The target was a (2Fe-2S)-binding protein from Zoogloeaceae: MPTINVIEHNGIAHQLSADVGQSVMQAVTFAGISSMSADCGGACACATCHAYLDEAWMDRFPPVQETEDAMLDIVPERRPNSRLSCQLVLTEGMDGLTLHLPAAQF

The starting antibody Fv, numbered sequentially along each chain, was: VH: QVQLVQSGAEVKKPGASVKVSCKASGYTFTDHTMHWVRQAPGQGLEWMGNILIDVGIANYAEKFKNRVTMTRDTSISTAYMELSRLRSDDTAVYYCARKAHVGALGYWGQGTLVTVSS VL: DIVMTQSPLSLPVTPGEPASISCRSSQNLDYGSYPPYLEWYLQKPGQSPQLLIYKTSNLYSGVPDRFSGSGSGTDFTLKISRVEAEDVGVYYCFQTSQKPYTFGQGTKVEIK

In silico complex, binder last:
Amino acid sequence: MPTINVIEHNGIAHQLSADVGQSVMQAVTFAGISSMSADCGGACACATCHAYLDEAWMDRFPPVQETEDAMLDIVPERRPNSRLSCQLVLTEGMDGLTLHLPAAQF
Amino acid sequence: QVQLVQSGAEVKKPGASVKVSCKASGYTFTDHTMHWVRQAPGQGLEWMGNILIDVGIANYAEKFKNRVTMTRDTSISTAYMELSRLRSDDTAVYYCARKAHVGALGYWGQGTLVTVSS
Amino acid sequence: DIVMTQSPLSLPVTPGEPASISCRSSQNLDYGSYPPYLEWYLQKPGQSPQLLIYKTSNLYSGVPDRFSGSGSGTDFTLKISRVEAEDVGVYYCFQTSQKPYTFGQGTKVEIK
């Protein structure tokens, strides 16, 4: 089970245990972290699972697809390391995966 | 082949509203965001906002926020931009545009001239 | 808002000669090691804009390799190594680093 690091905008850090095959959004939501609302259930339909992936981890996931890119266009503060956490599926060797949550989702 | 075909030119009086349409073809309309850009005669390009087609959520540039509404009808693959309380400085060509896969605006409609005159 | 300032605003050229257009942003567009989100568009007379360059220096599909982009921070450049008659029109830089997204005021390239 990978342990992932989730850092809220205010600097509060969480260390979460997550399962291979689980999305980062699922892990964050199951942990009850309030700064990720995930209002649409994480189906990649409403961009409420926006997070900043640490640069060292960007190459560990598939590139942003056109659907994810379209949703990232509407987030309040998109950055080059912006991802939708519902698209970040955990695999083996992702222990220490690190991401930061934005101040606002919408 | 991606195509964006816009509605025809319009002449409006100050205080009226205009609704420009942009019919998309050649791709899955609901997978993308549509951008709107305008160009006053002899002037540069100005980004107005965008709409996420699948769910209909829009972002507006602050300058237009109180007068612009971006919508879509997914049953006919058409995006709309409505600008209300028109004034003479709203005279412009209005473009719809979609990102290419590289993340920049690779597909543009032909433009719609809106003329606001008394 | 980020203000994008182009120079020159008018650029008369002789075919076969190089051309260079400057674009300066009012804010630093750098973010970590990522290429800045700075794009270049050409609007030929009577046409819609067309994409030339994305992410500062990447050539869009179908754009001739006589076009190149460079820059970082606040200073960006589009170069045309040998201007051709079909290159006339208005060139715009465009930043998508921060909403609202903003264009430069344009550089009109025309044959002398």

All structures and outcomes described here were computed predictions, untested by experiment.

With heavy-chain N50G/L52F and light-chain S97F, the first trial left the predicted interaction essentially undisturbed. Heavy-chain F52 covered target A70, M71 and I74 as leucine had, while position 50 remained marginal. Light-chain F97 reached target P80, but contacts elsewhere were both gained and lost. The starting sequence remained the working design.

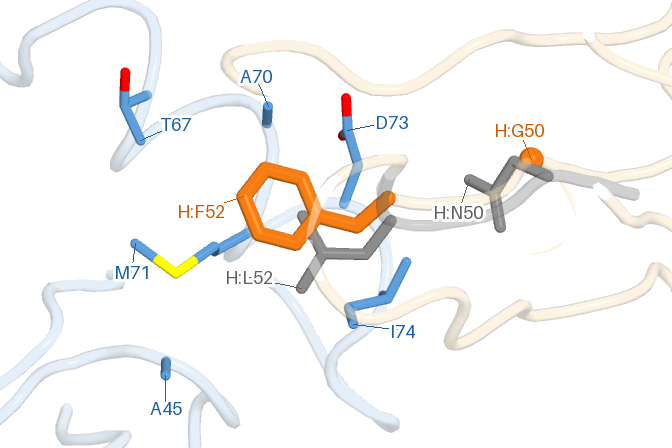
Heavy-chain L52F/N50G beside target A45, T67, A70, M71, D73 and I74, with old side chains gray, new ones orange and target residues blue. Dashes in these pictures mark polar contacts in a single prediction; the text follows the consensus of the predictions, so the two can differ.

If tested, heavy-chain R98L with light-chain S33N was expected to fall behind the working design. Light-chain S33 had hydrogen-bonded to target E55, and heavy-chain R98 had grazed target E66. The variant could not be placed reliably on the target, so its contacts offered no explanation.

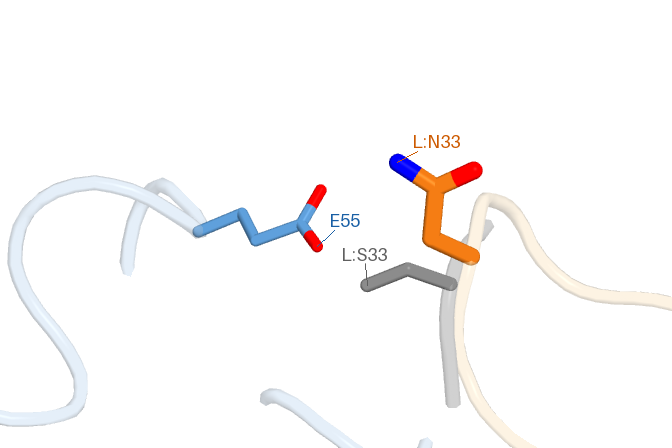
Light-chain S33N beside target E55.

Introducing heavy-chain N50G and light-chain Y34N/Y101Q lowered predicted binding sharply and left the binding geometry uncertain. Light-chain Y34 had rested against target E55, P80 and N81, whereas the other two residues had made only glancing contact. Loss of that ring was a plausible cause, though it was not isolated.

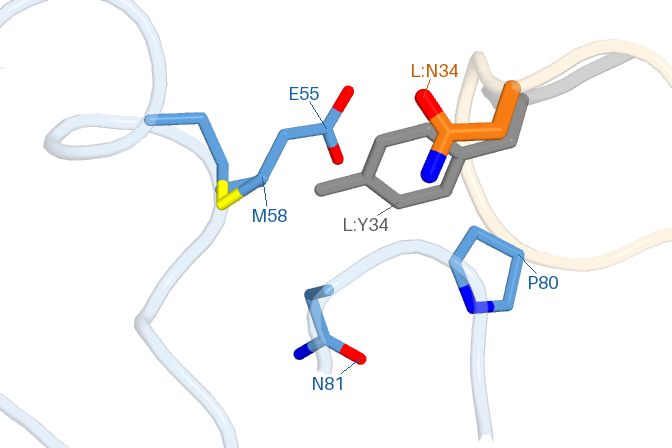
Light-chain Y34N, overlaid on the earlier pose, beside target E55, M58, P80 and N81.

Light-chain Y34F was likely beneficial for binding and was carried forward. Phenylalanine kept the packing against target E55, P80 and N81, suggesting that this patch needed no hydroxyl on the ring. The neighboring light-chain S33 gained a backbone hydrogen bond to target E55, while heavy-chain I57 lost contact with target F106.

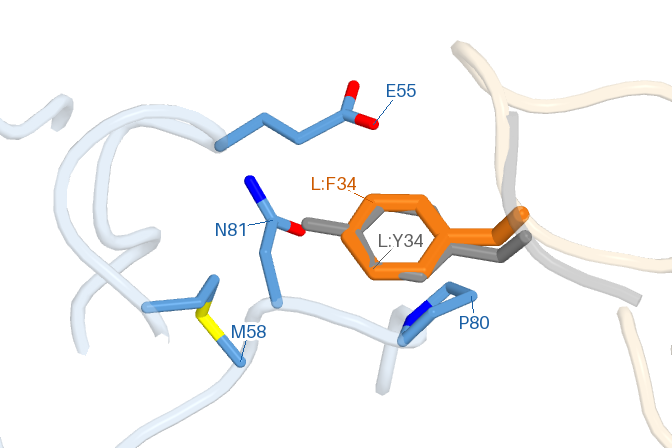
Light-chain Y34F beside target E55, M58, P80 and N81.

The binder carrying heavy-chain L52A/D54V/N59S outperformed the working design in predicted binding and replaced it. Heavy-chain A52 retained only target I74 among leucine's partners, S59 loosened its contact with that residue, and V54 brushed target M71. However, heavy-chain V55 gained packing against target A45 and M71, and heavy-chain N50 hydrogen-bonded to the backbone of target D73. Smaller side chains and removal of a charge may have let the loop settle against this nonpolar patch, but the trial did not separate their effects.

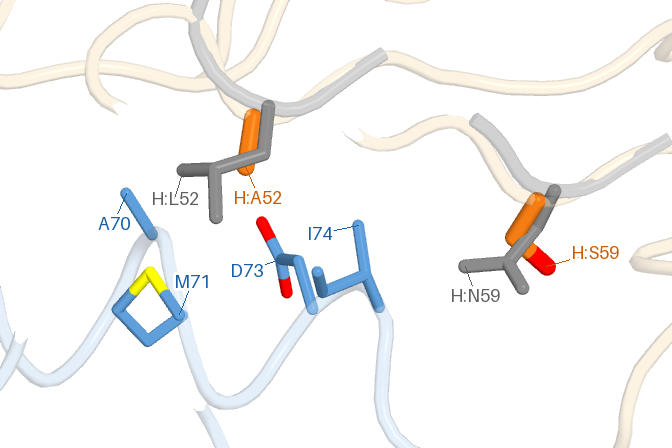
Heavy-chain L52A/N59S beside target A70, M71, D73 and I74.

For light-chain Y37N, computed affinity was roughly maintained, and the mutation was not adopted. Tyrosine had packed against target P80, which asparagine scarcely reached, so this contact appeared to contribute little.

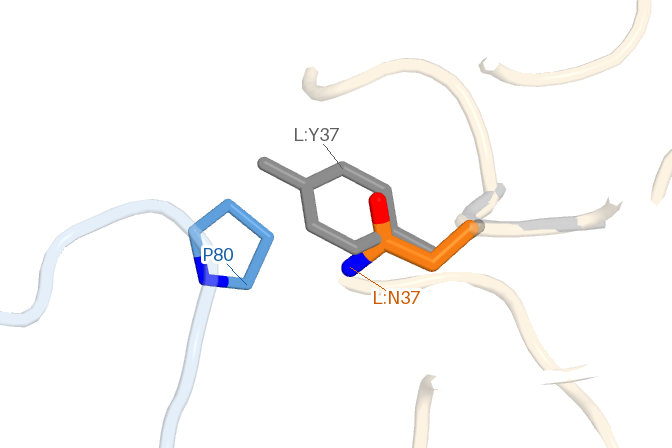
Light-chain Y37N beside target P80.

Due to heavy-chain A104T with light-chain F34Y, the modelled interaction was severely undermined. The restored tyrosine still met target E55, P80 and N81, but light-chain S33 lost its backbone hydrogen bond to target E55, while heavy-chain I57 regained target F106. Undoing the earlier mutation probably explained part of the decline. Heavy-chain position 104 made no stable target contact in either form, leaving any contribution from it unexplained.

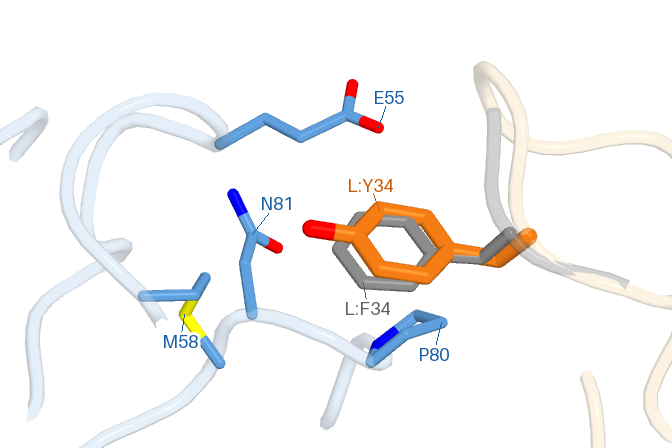
Light-chain F34Y beside target E55, M58, P80 and N81.

In a binding test, heavy-chain T33A with light-chain Y31L/F34V would be expected to finish far behind the working design. The mutations removed the heavy-chain hydroxyl bonded to target D73 and two light-chain rings that together covered target E55, R79, P80 and N81. No dependable complex emerged, and the loss could not be assigned to one mutation.

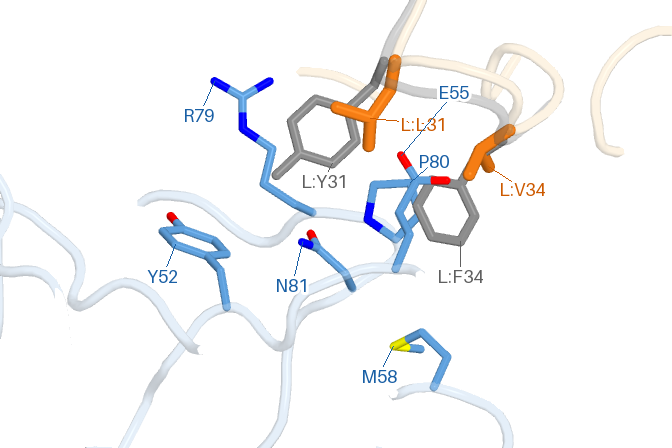
Light-chain Y31L/F34V, overlaid on the earlier pose, beside target Y52, E55, M58, R79, P80 and N81.

Introducing light-chain Y31R was predicted to lower binding. Tyrosine had lain along target R79, P80 and N81 and hydrogen-bonded to N81. Arginine formed a salt bridge with target E77 but kept only R79 of the former partners, bringing two positive charges together. Amid other shifts, heavy-chain K99 lost its salt bridge to target D69 and heavy-chain T33 its hydrogen bond to target D73. The new contacts apparently did not repay these costs.

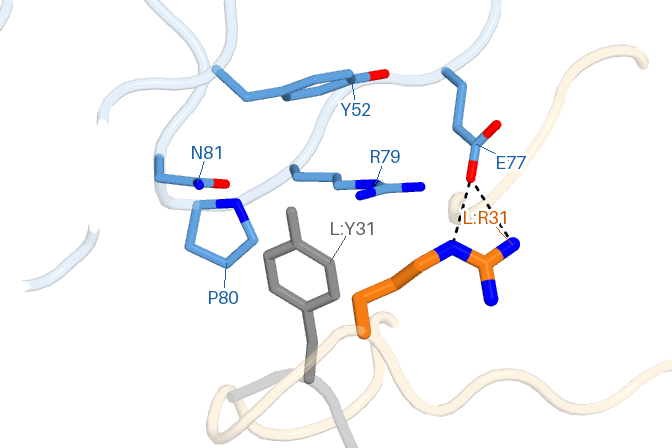
Light-chain Y31R beside target Y52, E77, R79, P80 and N81.

Light-chain Y37M was likely neutral for binding, and the working design kept its tyrosine. Like asparagine, methionine only skimmed target P80, again suggesting that the ring's packing was dispensable at this position.

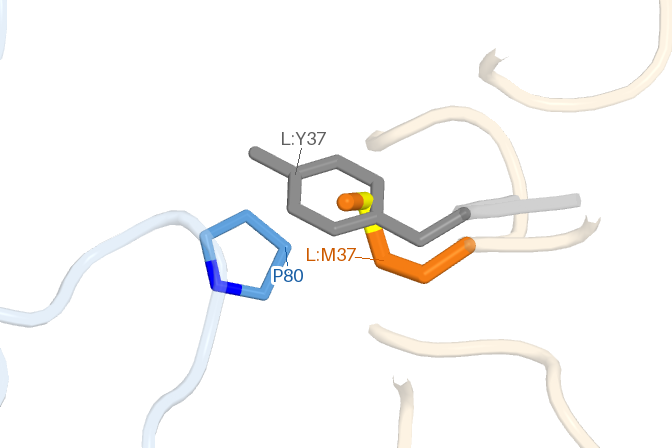
Light-chain Y37M beside target P80.

The binder carrying light-chain Y31V greatly underperformed the working design in modelled binding. Valine still met target R79 and P80 but lost both the packing and the hydrogen bond at target N81. The bond from heavy-chain T33 to target D73 also disappeared. Together with the arginine result, this suggested that position 31 needed tyrosine's reach across the target loop to N81.

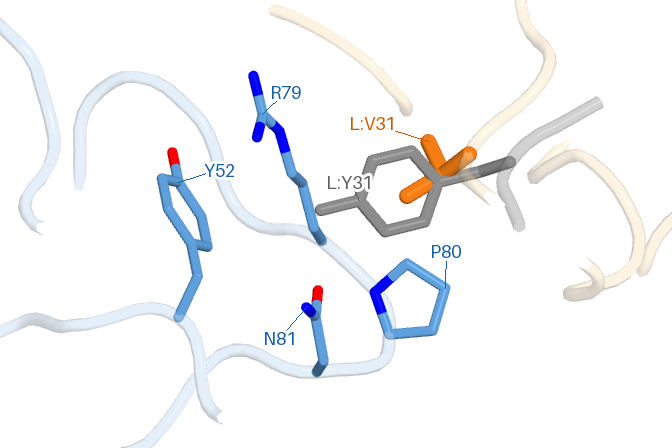
Light-chain Y31V beside target Y52, R79, P80 and N81.

With heavy-chain D31N, predicted affinity was about the same. The neutral amide replaced a like-charge approach to target E66 with a hydrogen bond. The contacts did not explain why this seemingly favorable exchange brought no clear gain, and it was not retained.

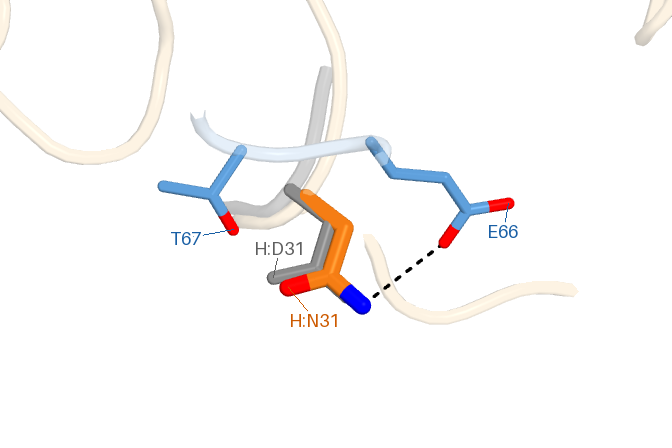
Heavy-chain D31N beside target E66 and T67.

Owing to heavy-chain D31H/I57L and light-chain F34I, the predicted interaction was greatly weakened, and no trustworthy bound arrangement was found. Heavy-chain D31 had sat near target E66, and heavy-chain I57 against target I74. Branched isoleucine may have been a poor substitute for the flat light-chain ring on target E55, P80 and N81, although the heavy-chain mutations could also have contributed.

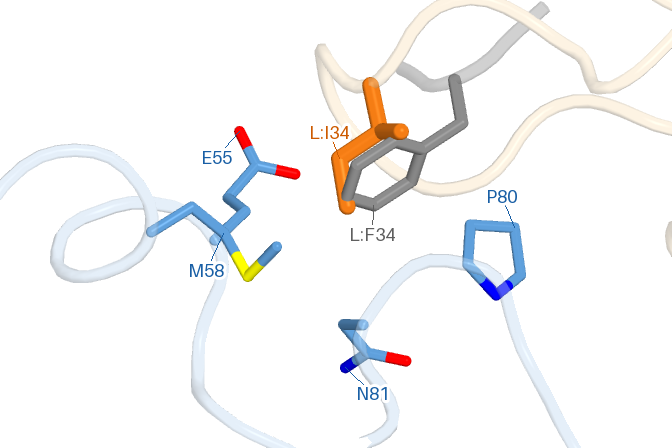
Light-chain F34I beside target E55, M58, P80 and N81.

If tested, heavy-chain T33Y was expected to trail the working design by a wide margin. Threonine had both packed against and hydrogen-bonded to target D73. The much larger tyrosine probably could not fit so close to the target helix, though no reliable complex was available to confirm this.

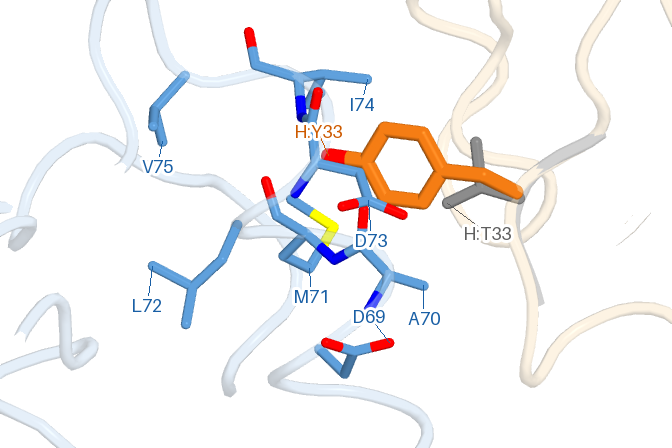
Heavy-chain T33Y, overlaid on the earlier pose, beside target residues D69 through V75.

Introducing heavy-chain T33S/V55I raised predicted binding, and both mutations entered the working design. Heavy-chain S33 kept the contacts with target D73 and added A70, while the longer I55 reached target C46 as well as A45 and M71. Heavy-chain H35 gained a hydrogen bond to target D73, and heavy-chain V54 and I57 packed against target M71 and F106, respectively. The pair appeared to tighten the fit, though neither mutation was tried alone.

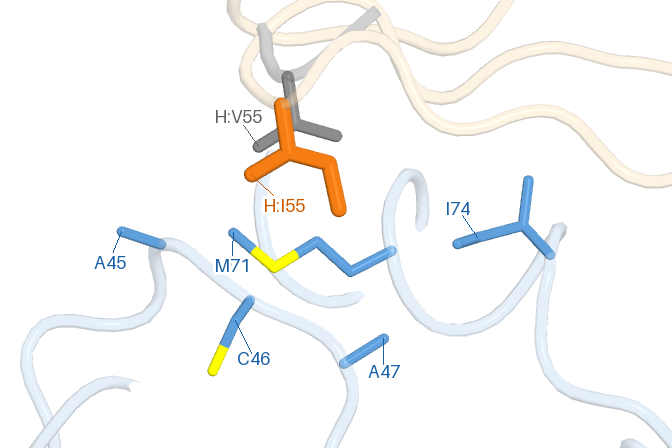
Heavy-chain V55I beside target A45, C46, A47, M71 and I74.

Heavy-chain A52L was likely detrimental to binding and was discarded. Leucine regained target A70 and M71 alongside I74, but heavy-chain V54 and I55 both lost target M71, and heavy-chain D31 lost a hydrogen bond to target T67. In this background, alanine seemed to help by leaving room for its neighbors.

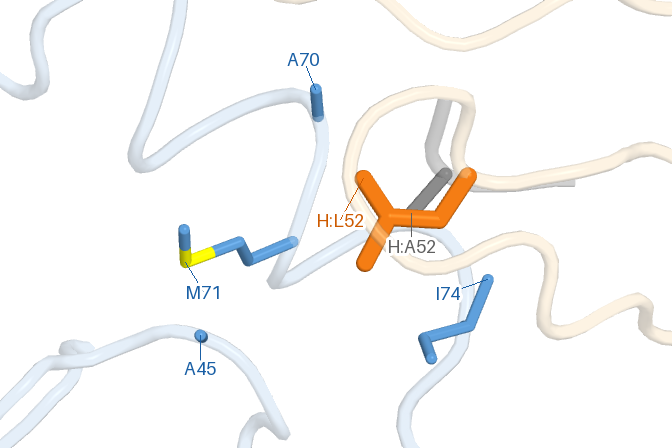
Heavy-chain A52L beside target A45, A70, M71 and I74.

The best design overall combined heavy-chain T33S/L52A/D54V/V55I/N59S with light-chain Y34F. It had a confidently modelled interface and was predicted to bind far better than the starting Fv.

Its sequence was: VH: QVQLVQSGAEVKKPGASVKVSCKASGYTFTDHSMHWVRQAPGQGLEWMGNIAIVIGIASYAEKFKNRVTMTRDTSISTAYMELSRLRSDDTAVYYCARKAHVGALGYWGQGTLVTVSS VL: DIVMTQSPLSLPVTPGEPASISCRSSQNLDYGSFPPYLEWYLQKPGQSPQLLIYKTSNLYSGVPDRFSGSGSGTDFTLKISRVEAEDVGVYYCFQTSQKPYTFGQGTKVEIK

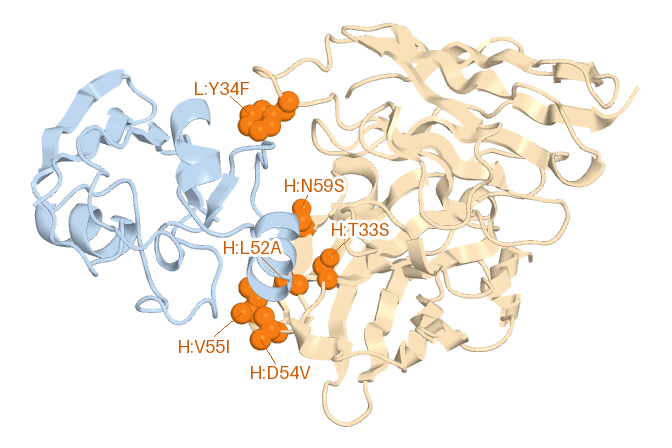
The final complex, with the target pale blue, the binder pale orange and side chains that differ from the start as orange spheres.

Overall, the predictions favored a binder that engaged two neighboring target surfaces. On the helix, target D73 was best served by polar heavy-chain partners: a small hydroxyl-bearing residue at 33, hydrogen bonds from H35 and N50, and K99, which formed salt bridges to both target D69 and D73. The adjoining nonpolar patch of target A45, C46, M71, I74 and F106 suited a small residue at heavy-chain 52 combined with aliphatic side chains at 54, 55 and 57. At the target loop from R79 to N81, the predictions favored light-chain tyrosine at 31 and phenylalanine at 34, with light-chain S33 bonding to target E55. Light-chain 37 tolerated asparagine or methionine, and heavy-chain 31 tolerated asparagine. The predictions argued against bulk at heavy-chain 33, leucine at 52 in the remodelled heavy-chain loop, and arginine or valine at light-chain 31. Nonaromatic residues at light-chain 34 were also disfavored, although they were tried only alongside other mutations.